Engineer: The binder covers a largely helical surface, with adjoining loops, on a phage tail assembly chaperone from Lentilactobacillus.

The target is: MAQVNISDFLAENVDSEPATEEVHFKRFKSPFIIKEITNDENDAIQKQATTRHFDKVTRQVVEQTDPAKYAELLVAKSVVQPDLNNAELQKSYGAIAKPTELLKKMLKFSEMNTLSTKVQELSGIGVGLDEVADDVKK

The starting minibinder is: SRRRLSRFSIILAIYFLAFNAELLAESGASEEEFRRFFRSRSRAIRRAIRENGVEEAEVLEAFRVSRDSALRALDRYYGARR

This is the structural model for those sequences.
Amino acid sequence: MAQVNISDFLAENVDSEPATEEVHFKRFKSPFIIKEITNDENDAIQKQATTRHFDKVTRQVVEQTDPAKYAELLVAKSVVQPDLNNAELQKSYGAIAKPTELLKKMLKFSEMNTLSTKVQELSGIGVGLDEVADDVKK
Amino acid sequence: SRRRLSRFSIILAIYFLAFNAELLAESGASEEEFRRFFRSRSRAIRRAIRENGVEEAEVLEAFRVSRDSALRALDRYYGARR
Repeated sequence: MAQVNISDFLAENVDSEPATEEVHFKRFKSPFIIKEITNDENDAIQKQATTRHFDKVTRQVVEQTDPAKYAELLVAKSVVQPDLNNAELQKSYGAIAKPTELLKKMLKFSEMNTLSTKVQELSGIGVGLDEVADDVKK
Repeated sequence: SRRRLSRFSIILAIYFLAFNAELLAESGASEEEFRRFFRSRSRAIRRAIRENGVEEAEVLEAFRVSRDSALRALDRYYGARR
């Protein structure tokens, strides 16, 4: 007699807000805020980071993901605060319109490493590799 | 206590090897610092692959591609000085 109520699964009855997390850096008065990425966003990032070339030997198109490009797109897509598309912000760092390049200009290596670790945890449902964290901090 | 890392988390760590290598070089690290990072992170990833039972062809290939990308960065940023 108990029935699954399909209304429990309707889009309007499900919390669609992505999980978010604040990331605080001493150099900035306000925290960064990151969000988890959606499956659609991950698919788009995969496509953007994947190159295709024709292999003359096998006579097939080969797809290859550029790992650094994937990671940088993932981190940039995850940042919701600050707004990396804000024109005033972009101008202040040299009129850099690409979110990934802007972020690299804003953050020191240690800060980017911290941010990317938290992005990985939020979207990847895992923890970074603990034993190397100390090696990259300065 | 150790927690098991998911296959996806390990793939992300693999991809971030190349990303962080590029970032480290762009930030002005010495070749010695770069090589130390590369060796340390590669060891940690190799251990994670083994300990989490994901020695699969796709994972190992991703790891190879990421290491190759980091090594190309090494050559781009430091190779003209050798």

Analyst: Every structure and binding outcome here comes from computation rather than experiment. Each design is compared with the working design, the best so far.

Engineer: What about S6L with F19N? Binder Ser6 grazes target Gly124 and Ile125, while Phe19, on helix 1, rests against target Ala71, Glu72 and Met112.

Analyst: Predicted affinity falls sharply, and the binder cannot be placed reliably. Trading a ring for a small polar amide probably costs nonpolar contact, though either edit could be responsible.

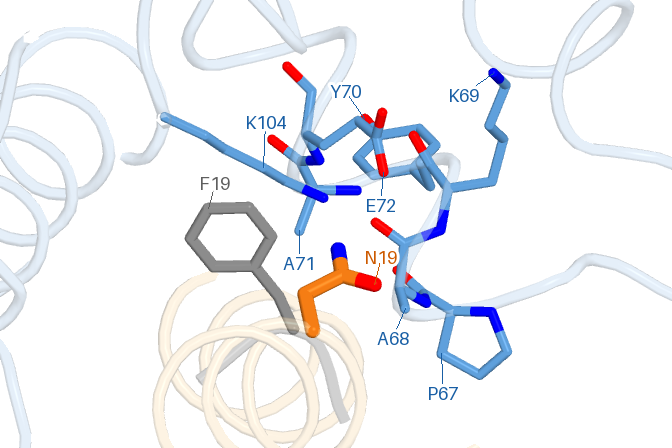
F19N, overlaid on the earlier pose near target Ala71 and Glu72, with the old side chain gray, the new one orange and target residues blue. The close-ups each come from a single predicted structure, whose polar contacts are dashed; the text follows the consensus of the predictions, so the two can differ.

Engineer: And S66A? This helix 3 serine lies against target Pro67.

Analyst: Predicted affinity is about unchanged, so the serine stays. Alanine only brushes the proline, and binder Arg2 gains a salt bridge to target Glu131. The hydroxyl seems dispensable.

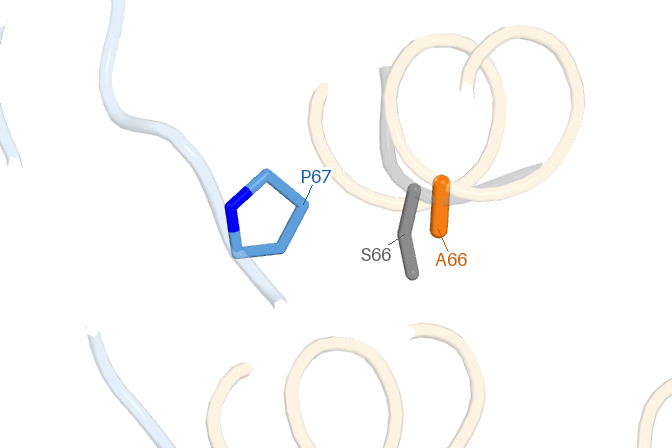
S66A beside target Pro67.

Engineer: How do F16G and A44K fare together? Binder Phe16 sits among target Ala71, Leu74, Val75, Ser116 and Gln120, and Ala44, on helix 2, meets target Val132.

Analyst: The pair is computed to be highly unfavorable, with no dependable binding arrangement. Glycine would vacate a largely hydrophobic site and loosen helix 1, though the long, charged lysine may also contribute.

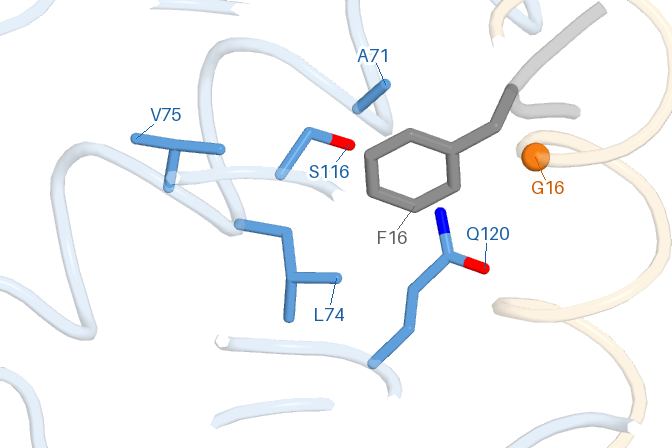
F16G among target Ala71, Leu74, Val75, Ser116 and Gln120.

Engineer: What does L24E do? The helix 1 leucine contacts target Phe109.

Analyst: Predicted affinity decreases, and the binder's position becomes uncertain. A carboxylate is probably a poor substitute for leucine against an aromatic ring.

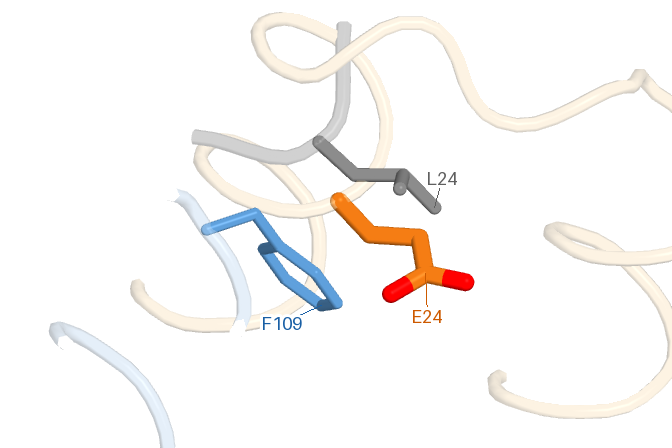
L24E beside target Phe109.

Engineer: Suppose F16Q replaces the ring lying by target Leu74 and Val75?

Analyst: That design is expected to be a much weaker binder, with no trustworthy placement. This lone edit isolates position 16. Glutamine suits helices, so the likely cause is lost hydrophobic bulk.

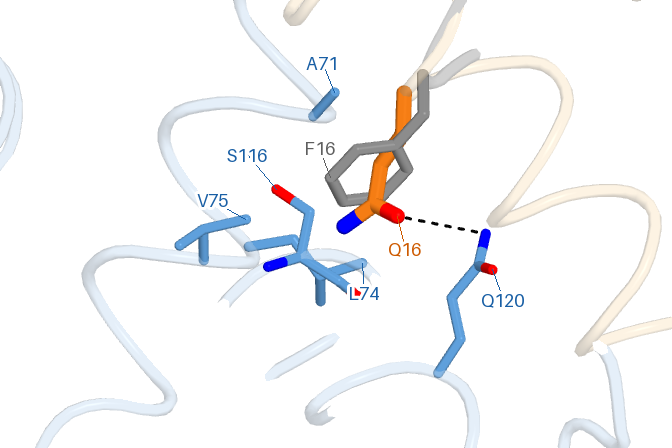
F16Q among target Ala71, Leu74, Val75, Ser116 and Gln120.

Engineer: And E33D, on helix 2, where the glutamate has no consistent target contact?

Analyst: Predicted affinity holds about level. Aspartate keeps the charge and likewise finds no lasting partner, which probably explains it. The working design is still the starting one.

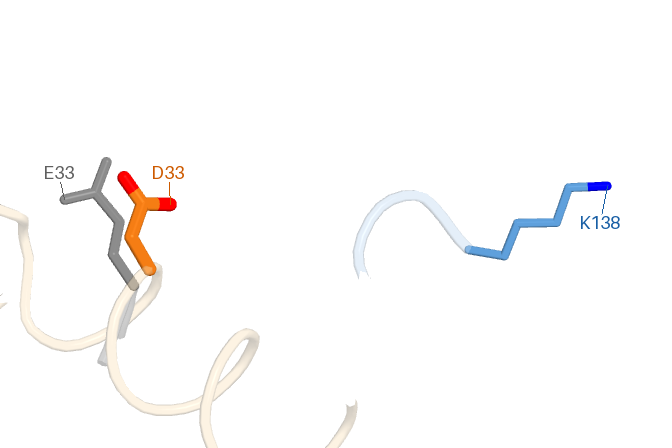
E33D with target Lys138.

Engineer: What about Y15R with L17F, both on helix 1? Tyr15 leans on target Pro67 and Tyr70, and Leu17 has no regular target contact.

Analyst: Predicted affinity rises greatly, and both edits enter the working design. Binder Arg15 keeps the tyrosine's contacts and adds a hydrogen bond to target Gln46, plausibly because its long stem can cover rings while its tip reaches a polar partner. Phe17 still has no consistent target contact, but neither edit appears alone, so the credit cannot be divided.

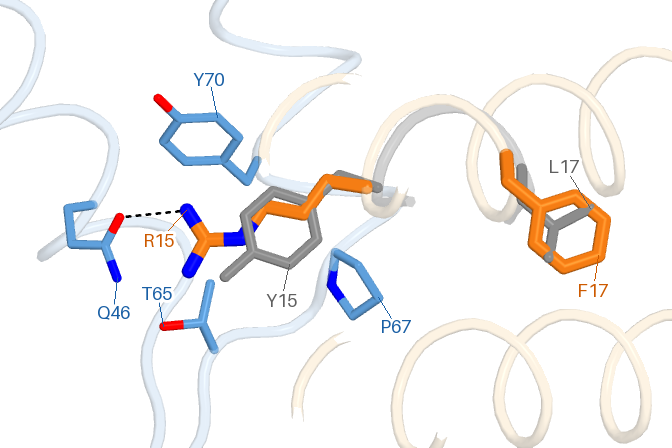
Y15R and L17F, with target Gln46, Thr65, Pro67 and Tyr70.

Engineer: How about A13Y with L23A? On helix 1, Ala13 touches target Leu129, and Leu23 meets target Lys104, Phe109 and Met112.

Analyst: This combination is computed to be strongly unfavorable. Tyr13 still touches target Leu129, and binder Ser9 gains contact with target Ile125, but Ala23 reaches only target Phe109. Uncovering that patch is a plausible cause, although the bulky tyrosine may also hurt.

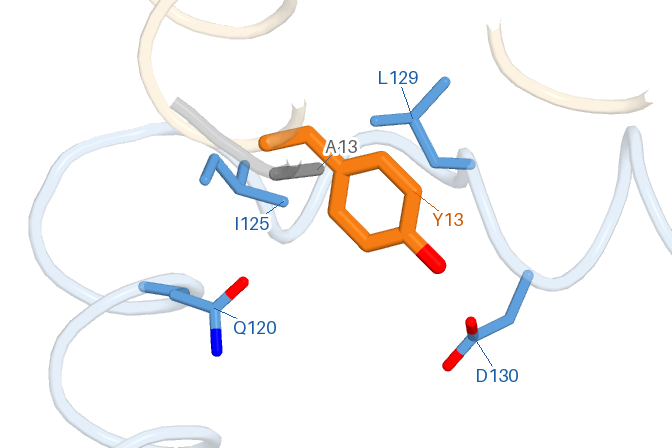
A13Y near target Gln120, Ile125, Leu129 and Asp130.

Engineer: And L5S with S9F? Binder Leu5, in a loop, contacts target Gly128, while Ser9 hydrogen-bonds to the backbone of target Gly124 and Ile125.

Analyst: Predicted affinity decreases steeply, and no reliable complex emerges. Phenylalanine cannot make the serine's hydrogen bonds and may crowd the target loop, while shrinking the leucine could add to the loss.

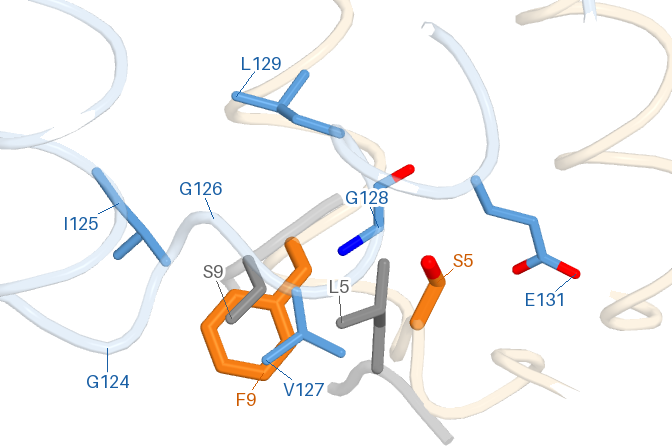
S9F and L5S along the target stretch from Gly124 to Leu129, with Glu131.

Engineer: What happens with V65F? The helix 3 valine sits against target Pro67.

Analyst: A weaker binder is expected. The ring keeps that contact and adds target Gln64, but binder Leu5 loses target Gly128. The extra bulk may shift the binder, though the contacts don't settle this.

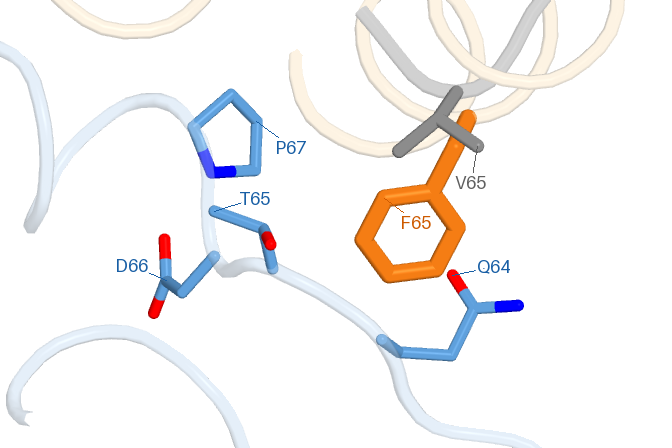
V65F beside target Gln64, Thr65, Asp66 and Pro67.

Engineer: Take R15G with V65I. Binder Arg15 engages target Gln46, Pro67 and Tyr70, and Val65 shares that proline.

Analyst: Predicted affinity falls a long way, leaving the binding geometry in doubt. Glycine removes the arginine's reach and tends to destabilize helices, so it is the likelier cause, but isoleucine cannot be cleared.

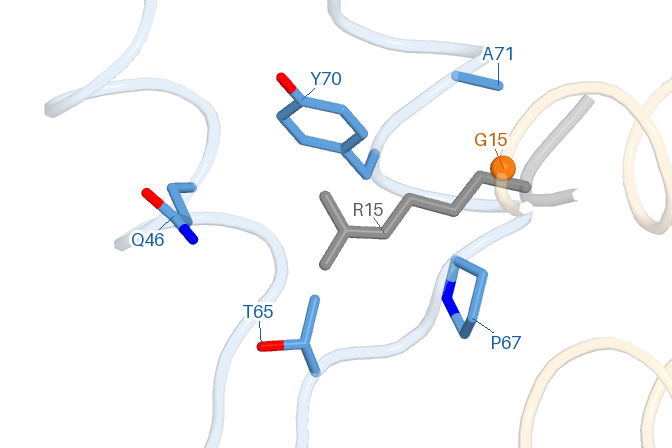
R15G near target Gln46, Thr65, Pro67, Tyr70 and Ala71.

Engineer: What about L23F, where the leucine meets target Lys104, Phe109 and Met112?

Analyst: This is expected to be a much stronger binder, and it becomes the working design. Phe23 keeps the same partners, binder Phe37 now reaches target Phe109, and binder Leu5 loses target Gly128. The broader ring probably fills the patch better, forming an aromatic cluster beside the methionine.

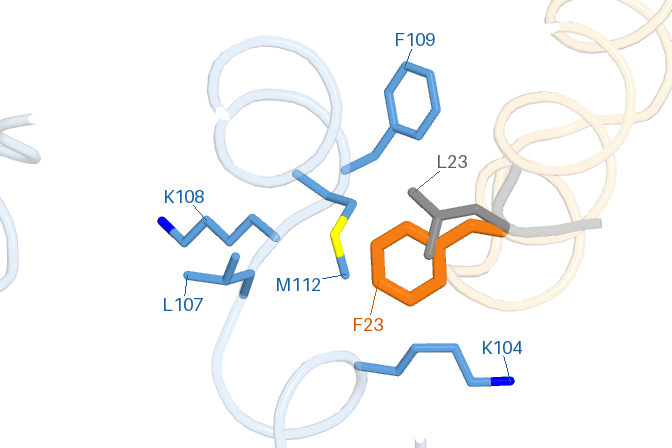
L23F with target Lys104, Leu107, Lys108, Phe109 and Met112.

Engineer: And S69H? This helix 3 serine just skims target Pro67 and Ala68.

Analyst: There is little change in predicted affinity, and the edit is not kept. Histidine settles against target Ala68, but that peripheral contact apparently adds little.

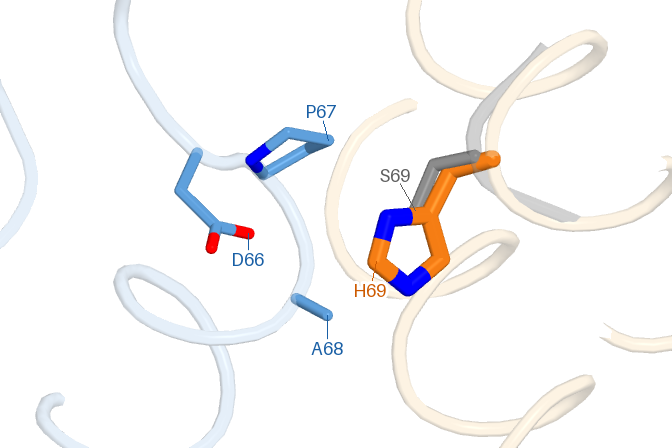
S69H near target Asp66, Pro67 and Ala68.

Engineer: How do F19Y and E22R do? Binder Phe19 contacts target Ala68, Ala71, Glu72 and Met112, while Glu22 grazes that same Ala68.

Analyst: Together they are computed to be unfavorable. Tyr19 keeps the ring's partners, and Arg22 forms a salt bridge with target Glu72 but sits near the positive target Lys104. Binder Leu12 also loses target Leu74. Repulsion or a poorly accommodated hydroxyl could outweigh the new bridge.

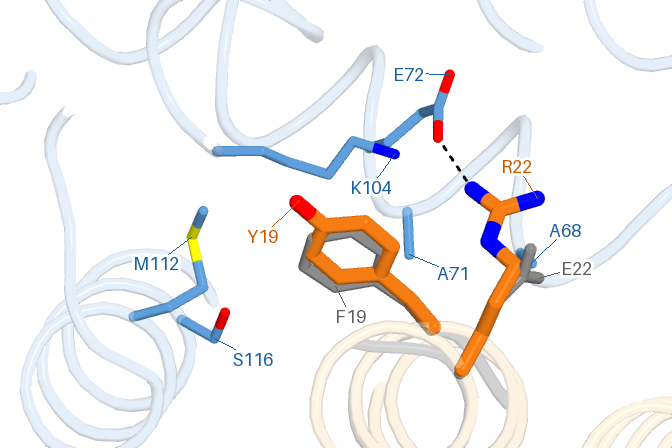
F19Y and E22R with target Ala68, Ala71, Glu72, Lys104, Met112 and Ser116.

Engineer: What of F8R? This helix 1 ring lightly touches target Tyr70, Ser123 and Gly124.

Analyst: Predicted affinity stays about the same, so the working design keeps Phe8. Arginine merely brushes target Ile125, suggesting a tolerant edge position.

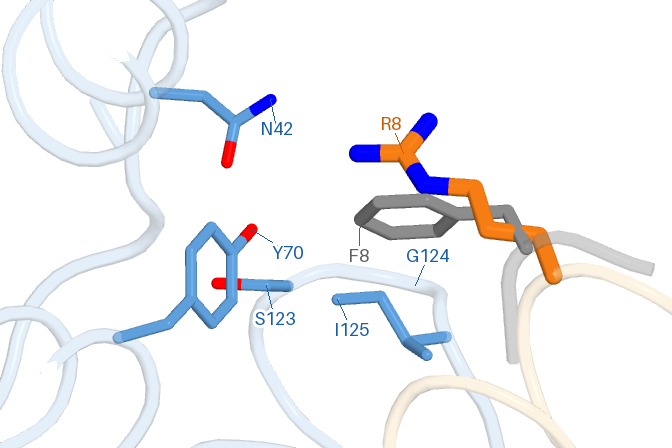
F8R near target Asn42, Tyr70, Ser123, Gly124 and Ile125.

Engineer: And F16Y with A18V? Binder Phe16 occupies the site by target Leu74 and Val75, and Ala18 lies against target Pro67 and Ala68.

Analyst: Predicted affinity decreases greatly, and the binder has no convincing placement. A hydroxyl may be unwelcome in that hydrophobic site, or branched valine may crowd the alanine's spot and strain the helix.

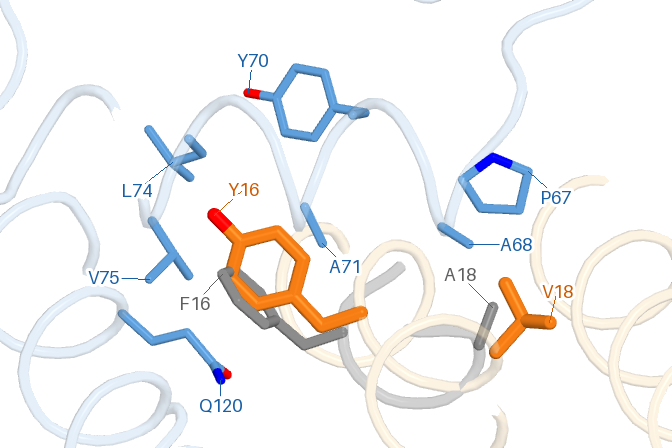
F16Y and A18V, overlaid on the earlier pose near target Pro67, Ala68, Tyr70, Ala71, Leu74, Val75 and Gln120.

Engineer: Which design is best overall?

Analyst: The one carrying Y15R, L17F and L23F, which has a confidently modelled interface and is expected to be a much stronger binder than the start.

Its sequence is: SRRRLSRFSIILAIRFFAFNAEFLAESGASEEEFRRFFRSRSRAIRRAIRENGVEEAEVLEAFRVSRDSALRALDRYYGARR

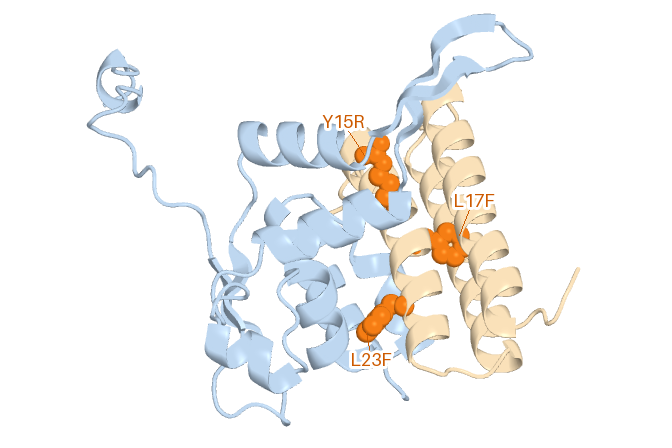
The whole final complex, with the target pale blue, the binder pale orange and side chains that differ from the start as orange spheres.

Engineer: So what does this target want from a binder?

Analyst: The predictions favor a hydrophobic face on helix 1. Single edits support Phe16 by target Leu74 and Val75, Phe23 by target Phe109 and Met112, and Leu24 by the same Phe109. Paired edits suggest keeping Phe19, a small Ser9, and Arg15 reaching target Gln46, with Phe17 alongside. Binder Leu12 adds nonpolar contact with target Tyr70 and Leu74.

Around that face, the model shows binder Asn20 hydrogen-bonding to target Asn113, and salt bridges from binder Glu26 to target Lys104 and binder Arg41 to target Asp134, though no edit probes these. Binder positions 8, 33, 66 and 69 tolerate the substitutions tried.

The predictions argue against polar replacements at binder positions 16 and 24 and a bulky ring at 65. More tentatively, they discourage glycine in helix 1, a small residue at 23, and positive charge near target Lys104.